Interviewer: The target is interleukin-4 from Clupeocephala, or possibly one domain of it: MRTFLLLVLTLVPVSESKLKIDEILLMEIIQSVNGILNGKGEKMDLDQFIPDIYETGHYSKKTLCQAGMALKGKIPSRSHLQRQLNAYAAYTGTGNCSVSTSGECTMKEFLEKTKACCHYLYSAQRT

The starting binder is this nanobody: DVQLVESGGGLVQPGGSLRLSCAASESSFSLYSMAWYRQGPGEQRELVAVILSSGQTFYADSVKGRFTISRDNAKNMVYLLMSNLRPEDTAVYYCNRLVGTPWGQGTQVTVSS

Predicted structure:
Amino acid sequence: MRTFLLLVLTLVPVSESKLKIDEILLMEIIQSVNGILNGKGEKMDLDQFIPDIYETGHYSKKTLCQAGMALKGKIPSRSHLQRQLNAYAAYTGTGNCSVSTSGECTMKEFLEKTKACCHYLYSAQRT
Amino acid sequence: DVQLVESGGGLVQPGGSLRLSCAASESSFSLYSMAWYRQGPGEQRELVAVILSSGQTFYADSVKGRFTISRDNAKNMVYLLMSNLRPEDTAVYYCNRLVGTPWGQGTQVTVSS
């Protein structure tokens, strides 16, 4: 097999590395959240309260759909983050989701957990 | 709601260059991440290049270093500068949002000697 590795480089078709849309969408959300949190991106009231959709600690594609739904009416319409969450939900087919009423957290905590959810999903797709 | 019109395709020799243009009729164009896709004969449509609303770019390995995606938010335009073209780049090229709306007609790029 070790000598076959050299032959594999000459006989195996060149692997076409395709762009993975779901990974790019997750990275875009992470970048927008980071910009909001460091004050260099979209402006947002970080002290306002929002439903804590992450209270169970469960991260999933559906959880990001719920994040987009929870943000409606809390931020200016047509924000980058709202658009990016909607795009991820549409791409993953999770656009039919609902937010259950639960405890609240600050917007800052919500955004930090949203970023954590994106990192988890990014990691899970690579396995 | 969104209308996308691709142009700039044509017949070119290997090693040549072309610049594709995409006109979008979207009033909130600057909020959307945009992409170029291509579909070769008998192939599935594939993602070639992405430009985020932030301006960050991504490329498929097959075109990295040869293609450059860019955007002009004031004009609602996306561009794909293609250089050092190869026969394998022959395809219909489409622009769209990264997560798409209905496709435009595309623009044919043919690379042959």

How does it sit?

Designer: All structures and binding effects here come from computation, not measurement. Numbering is sequential along each chain, not an antibody scheme. The nanobody covers a largely helical surface. Its CDR1 loop meets target Arg78, His80 and Arg83, CDR2 lies around target Glu28, and CDR3 rests on hydrophobic target residues Ile21, Ile24, Leu25, Ala87 and Tyr91.

Interviewer: Binder Ser28 only grazes target Arg78. With aspartate in place of Ser28, is binding tightened or loosened?

Designer: Tightened, by the look of the prediction. Asp28 forms salt bridges with target Arg78 and Arg83, so its negative charge probably suits this positive patch. This design becomes the current lead.

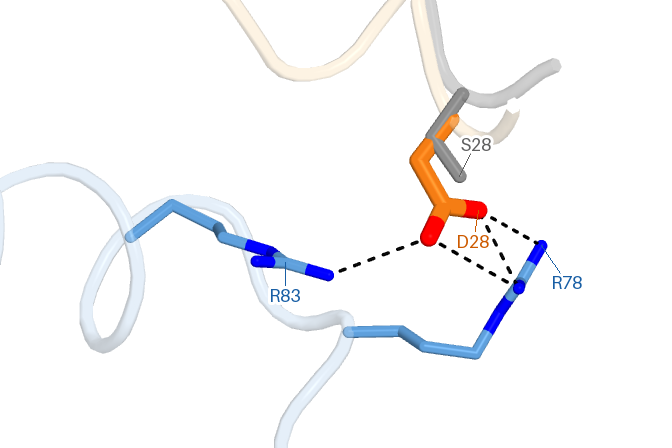
Aspartate (orange) in place of Ser28 (gray), with target Arg78 and Arg83 (blue). Each close-up shows one of several predicted models, with close polar atoms joined by dashes; the discussion ignores those that don't recur across predictions.

Interviewer: Take glutamate in place of Ser53, which hydrogen-bonds to target His80, and phenylalanine in place of Leu98, which contacts target Ile21, Ile24 and Leu25. Where does that stand against the current lead?

Designer: Behind it in predicted binding. Phe98 keeps those contacts, but Glu53 lies near target Glu28, suggesting charge repulsion. Binder Leu31 also loses target Arg83. Neither change is kept.

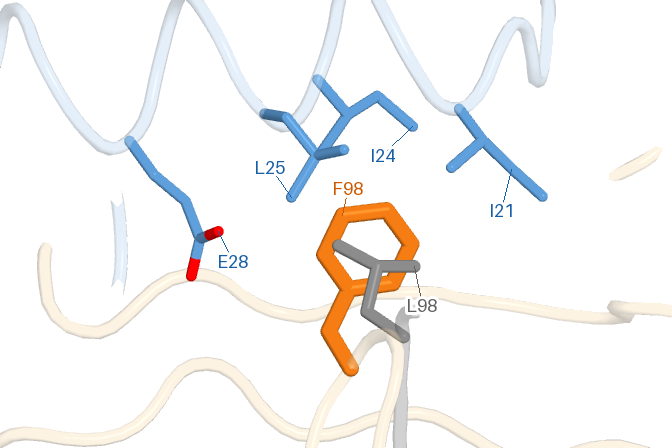
Phenylalanine in place of Leu98, with target Ile21, Ile24 and Leu25.

Interviewer: Binder Leu52 rests against target Glu28. Does arginine in place of Leu52 enhance binding?

Designer: No, predicted binding falls sharply, and no reliable pose emerges. A salt bridge might seem likely, but a long, charged side chain may fit poorly beside the target's hydrophobic patch.

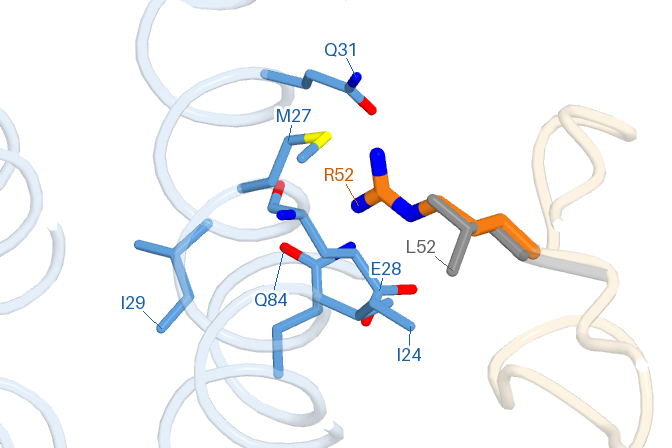
Arginine in place of Leu52, overlaid on the earlier pose, with target Ile24, Glu28 and Gln31.

Interviewer: Consider threonine in place of Asp28, isoleucine in place of Leu31 and asparagine in place of Gln56. Asp28 bridges both target arginines, Leu31 touches them and target His80, and Gln56 hydrogen-bonds to target Gln31. Favourable or unfavourable?

Designer: Unfavourable, as modelled. Ile31 adds a backbone hydrogen bond to target Arg83, but Thr28 makes no salt bridges and the shorter Asn56 hardly reaches its partner. Those losses probably outweigh the gain.

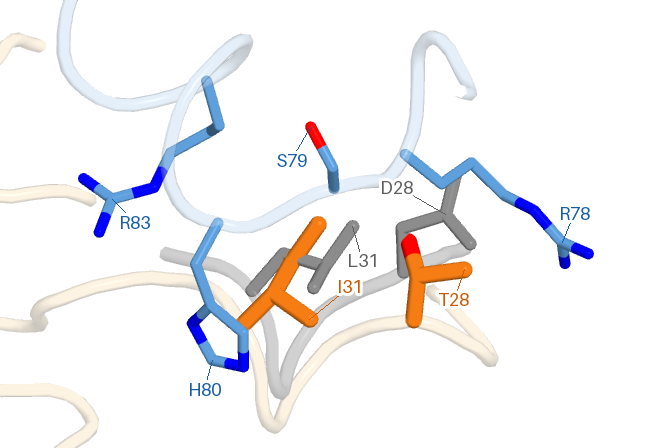
Isoleucine in place of Leu31 and threonine in place of Asp28, with target Arg78, His80 and Arg83.

Interviewer: Alongside Leu31, binder Tyr32 hydrogen-bonds to target Arg83, while binder Tyr59 brushes target Leu19. Do phenylalanine in place of both Leu31 and Tyr59, and arginine in place of Tyr32, tighten or loosen binding?

Designer: They loosen it greatly in the prediction. Phe31 only skims the target arginines, Arg32 has no lasting partner, Phe59 stays marginal, and binder Ser53 loses its hydrogen bond. Positive charge near target Arg83 may be unwelcome.

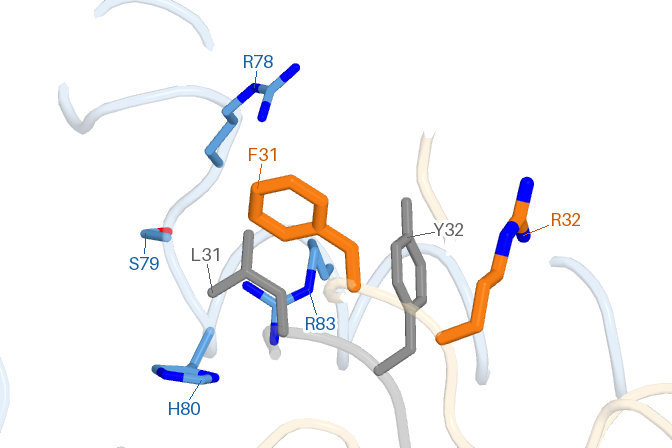
Phenylalanine in place of Leu31 and arginine in place of Tyr32, with target Arg78, His80 and Arg83.

Interviewer: Now aspartate in place of Tyr32, phenylalanine in place of Leu52 and isoleucine in place of Ser53. The old residues contact target Arg83, Glu28 and His80, respectively. Where does this design stand?

Designer: Ahead in predicted binding, so it becomes the current lead. Asp32 forms a salt bridge with target Arg83, Phe52 spans target Ile21, Ile24, Leu25 and Glu28, and Ile53 meets target His80, Arg83 and Gln84. The pose shifts, and binder Ser54 takes over from Ser33 in hydrogen-bonding to target Glu28. Charge pairing and broader hydrophobic packing plausibly help, though no single change can be credited.

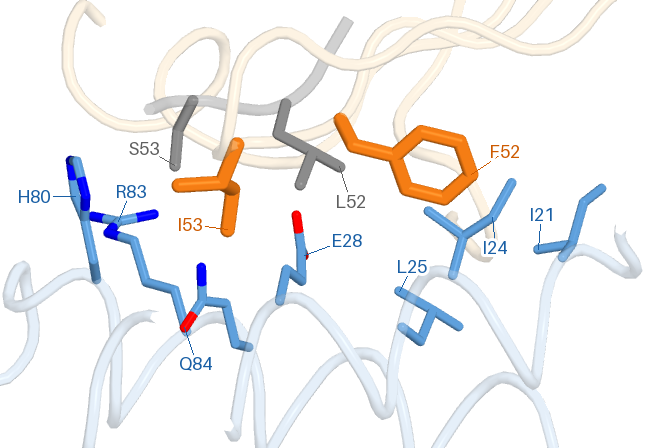
Phenylalanine in place of Leu52 and isoleucine in place of Ser53, with target Ile24, Leu25, Glu28 and His80.

Interviewer: Binder Ser33 now grazes target Glu28, and Leu98 contacts target Ile21, Leu25 and Tyr91. Does glycine in place of Ser33, with phenylalanine in place of Leu98, enhance binding?

Designer: No, computed binding is about the same, and the current lead stays. Gly33 makes no stable contact, while Phe98 retains target Ile21 and Tyr91, perhaps preserving enough hydrophobic packing.

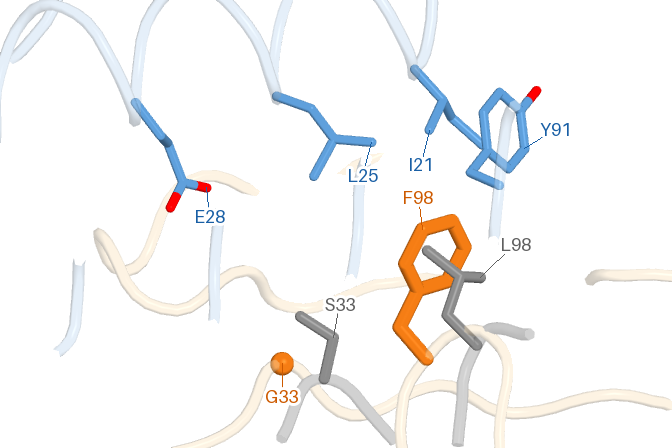
Phenylalanine in place of Leu98 and glycine in place of Ser33, with target Ile21, Glu28 and Tyr91.

Interviewer: Binder Gln56 now leans on target Ile24. Is lysine in place of Gln56 favourable or unfavourable?

Designer: Neither; it looks neutral in the prediction and is not kept. Lys56 only brushes target Ile24, Met27 and Gln31, suggesting an edge position with room for a flexible, charged chain.

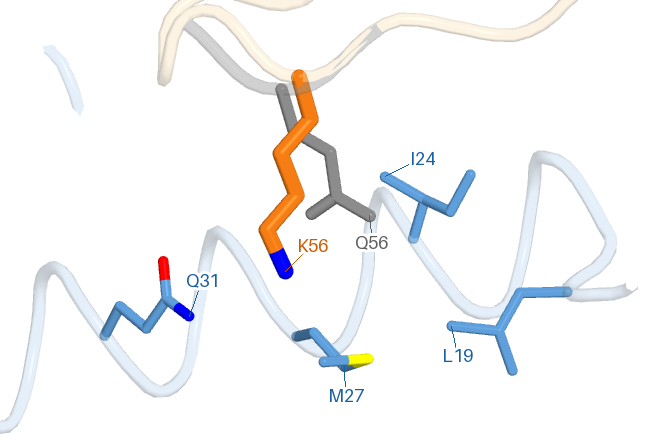
Lysine in place of Gln56, with target Ile24, Met27 and Gln31.

Interviewer: Suppose tyrosine in place of that Gln56, threonine in place of Leu31, which now grazes target Arg83, and isoleucine in place of Val99, which contacts target Ala90 and Tyr91. Tightened or loosened?

Designer: Loosened, going by the model. Tyr56 lies against target Ile24 and Met27, and Thr31 remains peripheral, but Ile99 loses target Tyr91, which may contribute to the decline.

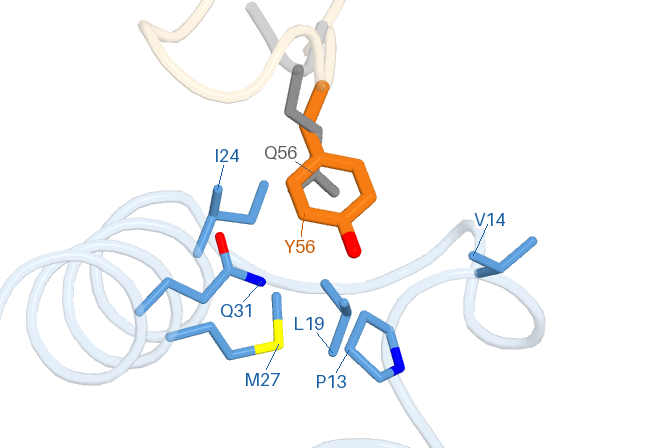
Tyrosine in place of Gln56, with target Ile24 and Met27.

Interviewer: Binder Phe52 and Leu98 both cover the hydrophobic patch, sharing target Ile21 and Leu25. Where does glutamate in place of Phe52, with isoleucine in place of Leu98, stand?

Designer: Far behind the current lead in predicted binding. The pose shifts, Glu52 holds only target Ile24, Ile98 loses target Tyr91, and CDR1 loses contacts with target Arg83. An acid probably suits neither the hydrophobic patch nor nearby target Glu28, although either change could be responsible.

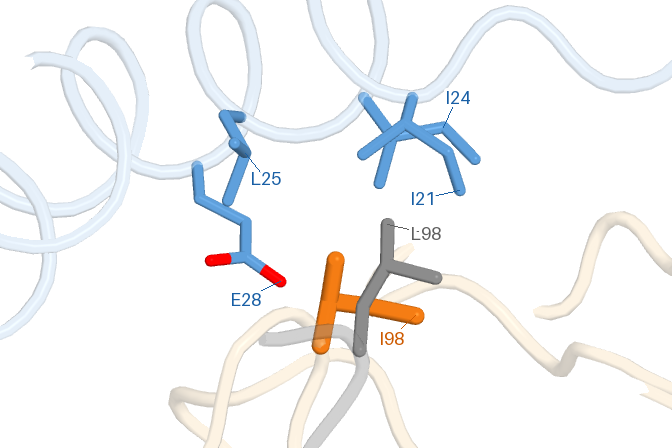
Isoleucine in place of Leu98, the old binder overlaid on the new pose, with target Ile21 and Leu25.

Interviewer: On that same patch, does glutamate in place of Phe52 enhance binding when joined by methionine in place of Leu98 and isoleucine in place of Val99?

Designer: No, expected binding drops steeply. There is no dependable pose to interpret, but exchanging the aromatic ring for a charge is again a suspect.

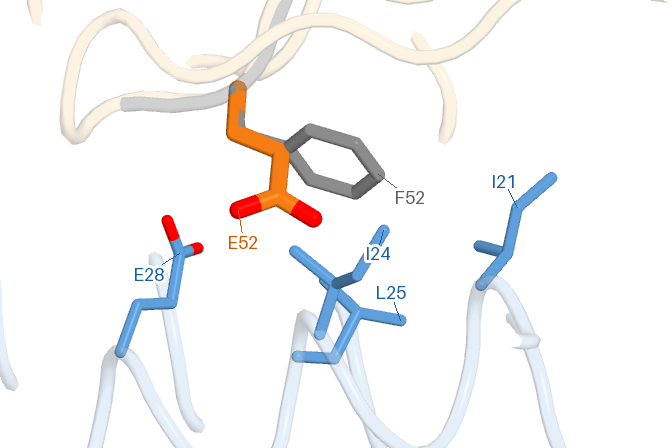
Glutamate in place of Phe52, overlaid on the earlier pose, with target Ile21, Ile24, Leu25 and Glu28.

Interviewer: Take aspartate in place of Leu31, at the fringe of target Arg83, and tryptophan in place of Val99, against target Ala90 and Tyr91. Favourable or unfavourable?

Designer: Strongly unfavourable, as computed. Asp31 hydrogen-bonds to target His80 and Trp99 meets target Ala87 and Tyr91, but binder Asp61 loses a salt bridge with target Lys18. Tryptophan's bulk may disturb the fit, though the contacts do not fully explain so large a drop.

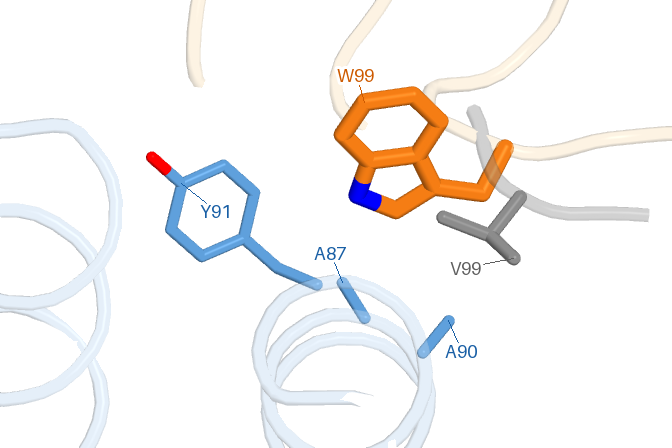
Tryptophan in place of Val99, with target Ala87, Ala90 and Tyr91.

Interviewer: Binder Asp28 has a backbone hydrogen bond with target Arg83, and Phe52 covers the hydrophobic patch. With glutamine in place of Asp28 and histidine in place of Phe52, is binding tightened or loosened?

Designer: Much loosened in the prediction, with no trustworthy pose. Removing a negative charge and making the ring more polar could weaken both regions at once.

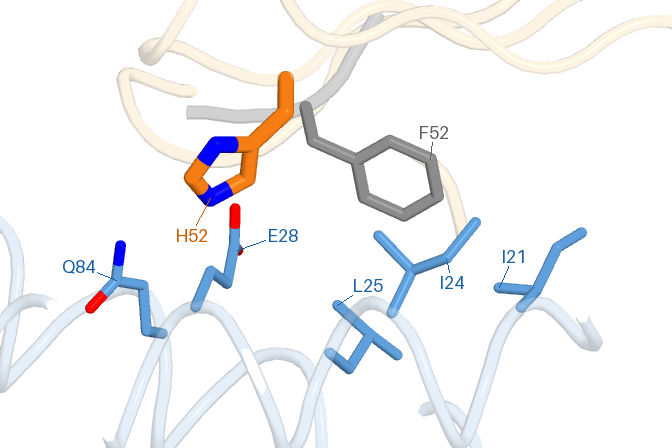
Histidine in place of Phe52, overlaid on the earlier pose, with target Ile21, Ile24, Leu25 and Glu28.

Interviewer: Consider tyrosine in place of Asp32, lysine in place of Ser54 and methionine in place of Leu98. The old residues engage target Arg83, Glu28 and the hydrophobic patch, respectively. Where does that stand?

Designer: Far behind in modelled binding, without a settled pose. Giving up Asp32's salt bridge and Ser54's hydroxyl may be costly, even with lysine's charge available to target Glu28.

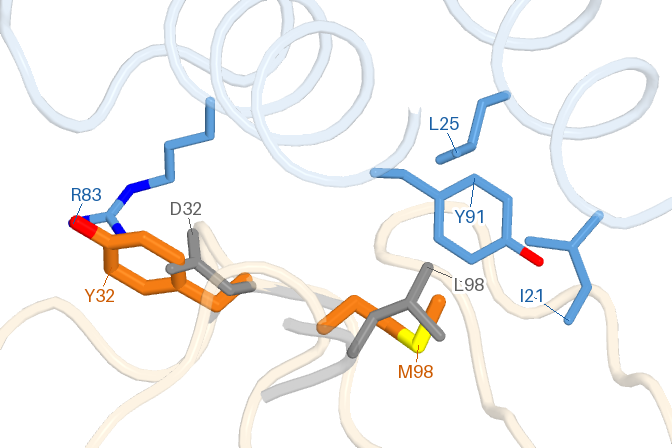
Methionine in place of Leu98 and tyrosine in place of Asp32, overlaid on the earlier pose, with target Leu25, Arg83 and Tyr91.

Interviewer: Binder Asp28 and Ile53 both touch target Arg83, with Ile53 also reaching target His80 and Gln84. Does restoring serine in place of both enhance binding?

Designer: No, it reduces predicted binding. The pose shifts and Ser53 regains its hydrogen bond to target His80, but Ser28 scarcely reaches the target arginines. That bond apparently cannot replace the lost charge and packing.

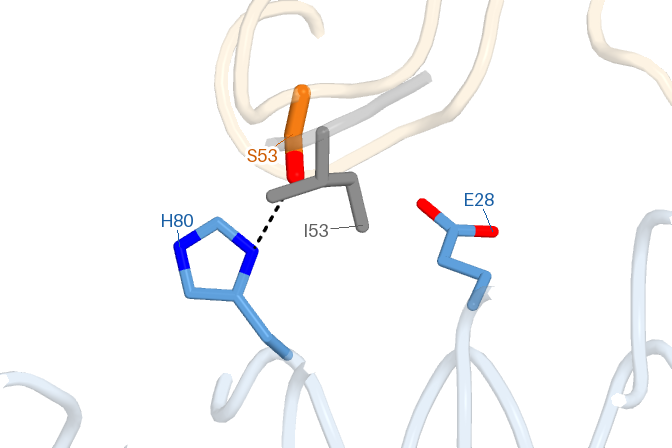
Serine in place of Ile53, the old binder overlaid on the new pose, with target Glu28 and His80.

Interviewer: Binder Leu31 grazes target Arg83, and Ser33 grazes target Glu28. Is isoleucine in place of Leu31, with threonine in place of Ser33, favourable or unfavourable?

Designer: Favourable in the prediction, and both join the current lead. Ile31 settles against target Arg83 and Thr33 lightly touches target Leu25, Glu28 and Ala87, although binder Leu98 loses target Leu25. Both new side chains branch near the backbone, which might steady the loop.

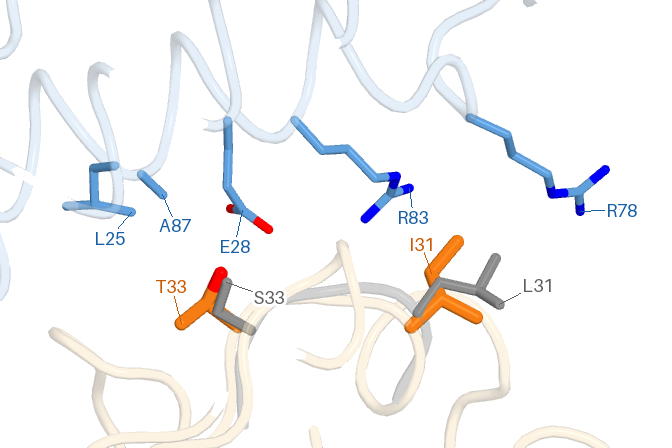
Isoleucine in place of Leu31 and threonine in place of Ser33, with target Leu25, Glu28, Arg83 and Ala87.

Interviewer: Binder Leu98 now rests on target Tyr91. With isoleucine in place of Leu98, is binding tightened or loosened?

Designer: Greatly loosened, as modelled. Ile98 meets target Ile21 and Leu25 instead, and the pose shifts. Despite some gains elsewhere, binder Asp28 and Asp32 lose contacts with the target arginines. Moving one methyl group seems enough to reseat the binder at CDR1's expense.

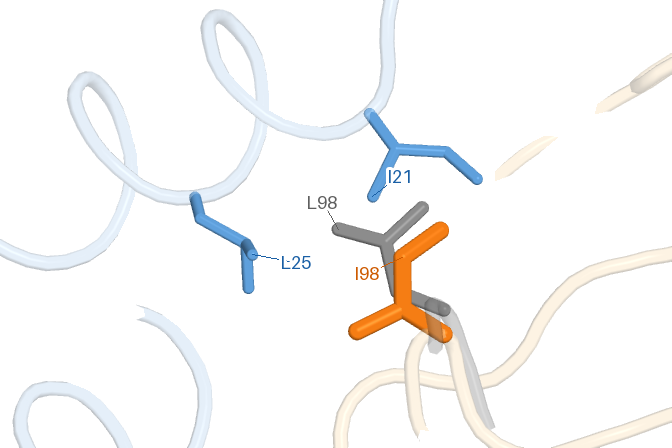
Isoleucine in place of Leu98, the old binder overlaid on the new pose, with target Ile21 and Leu25.

Interviewer: Take arginine in place of Ile31, beside target Arg83; tyrosine in place of Phe52, on the hydrophobic patch; and lysine in place of Gly55, which has no regular partner. Where does this design stand?

Designer: Far behind the current lead in predicted binding, with no convincing pose. Repulsion from the target arginines, a buried hydroxyl or the loss of glycine's flexibility could each contribute.

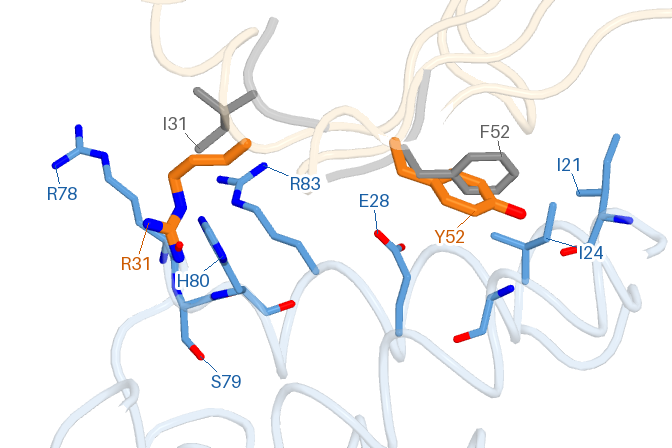
Tyrosine in place of Phe52 and arginine in place of Ile31, overlaid on the earlier pose, with target Ile24, Glu28, Arg78 and Arg83.

Interviewer: Binder Ile31 and Asp32 both contact target Arg83. Does phenylalanine in place of Ile31 enhance binding, together with tryptophan in place of Asp32 and tyrosine in place of Phe52 on the hydrophobic patch?

Designer: No, computed binding is much weaker, and the pose is different. Phe31 reaches target Ser32, Glu42 and His80, Trp32 hydrogen-bonds to target His80 but offers no salt bridge, and Tyr52 keeps only target Ile24. The larger rings probably cannot fit the earlier arrangement.

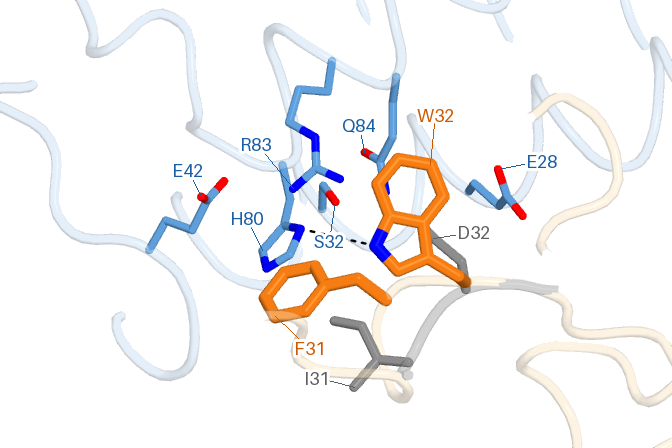
Phenylalanine in place of Ile31 and tryptophan in place of Asp32, the old binder overlaid on the new pose, with target His80, Arg83 and Gln84.

Interviewer: Which design is best overall?

Designer: The one carrying Asp28, Ile31, Asp32, Thr33, Phe52 and Ile53. It is predicted to bind far better than the start, with a confidently modelled interface: DVQLVESGGGLVQPGGSLRLSCAASESDFSIDTMAWYRQGPGEQRELVAVIFISGQTFYADSVKGRFTISRDNAKNMVYLLMSNLRPEDTAVYYCNRLVGTPWGQGTQVTVSS

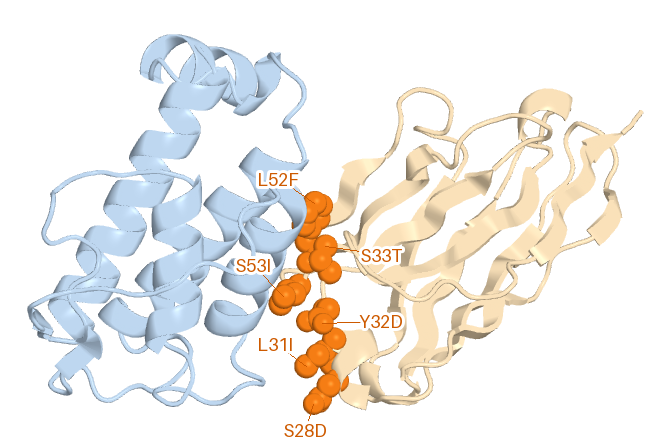
The final complex, with the target pale blue, the binder pale orange and side chains that differ from the start as orange spheres.

Interviewer: What does this target want from a binder?

Designer: The predictions favour aspartates at binder positions 28 and 32, facing the positive patch of target Arg78 and Arg83, though only Asp28's benefit is shown in isolation. They favour phenylalanine at 52 over target Ile21, Ile24 and Leu25, isoleucines at 31 and 53 against target Arg83, and a small hydrogen-bonding serine at 54 for target Glu28. Binder Leu98 and Val99 cover target Tyr91, Phe58 adds hydrophobic packing, and Asp61 pairs with target Lys18.

They disfavour arginine at binder position 52 and isoleucine at 98, each damaging alone, although phenylalanine at 98 can be tolerated. Less certainly, since these changes come in groups, they argue against other polar residues at 52, an acid at 53, positive charges or added bulk at 31 and 32, and larger residues at 99.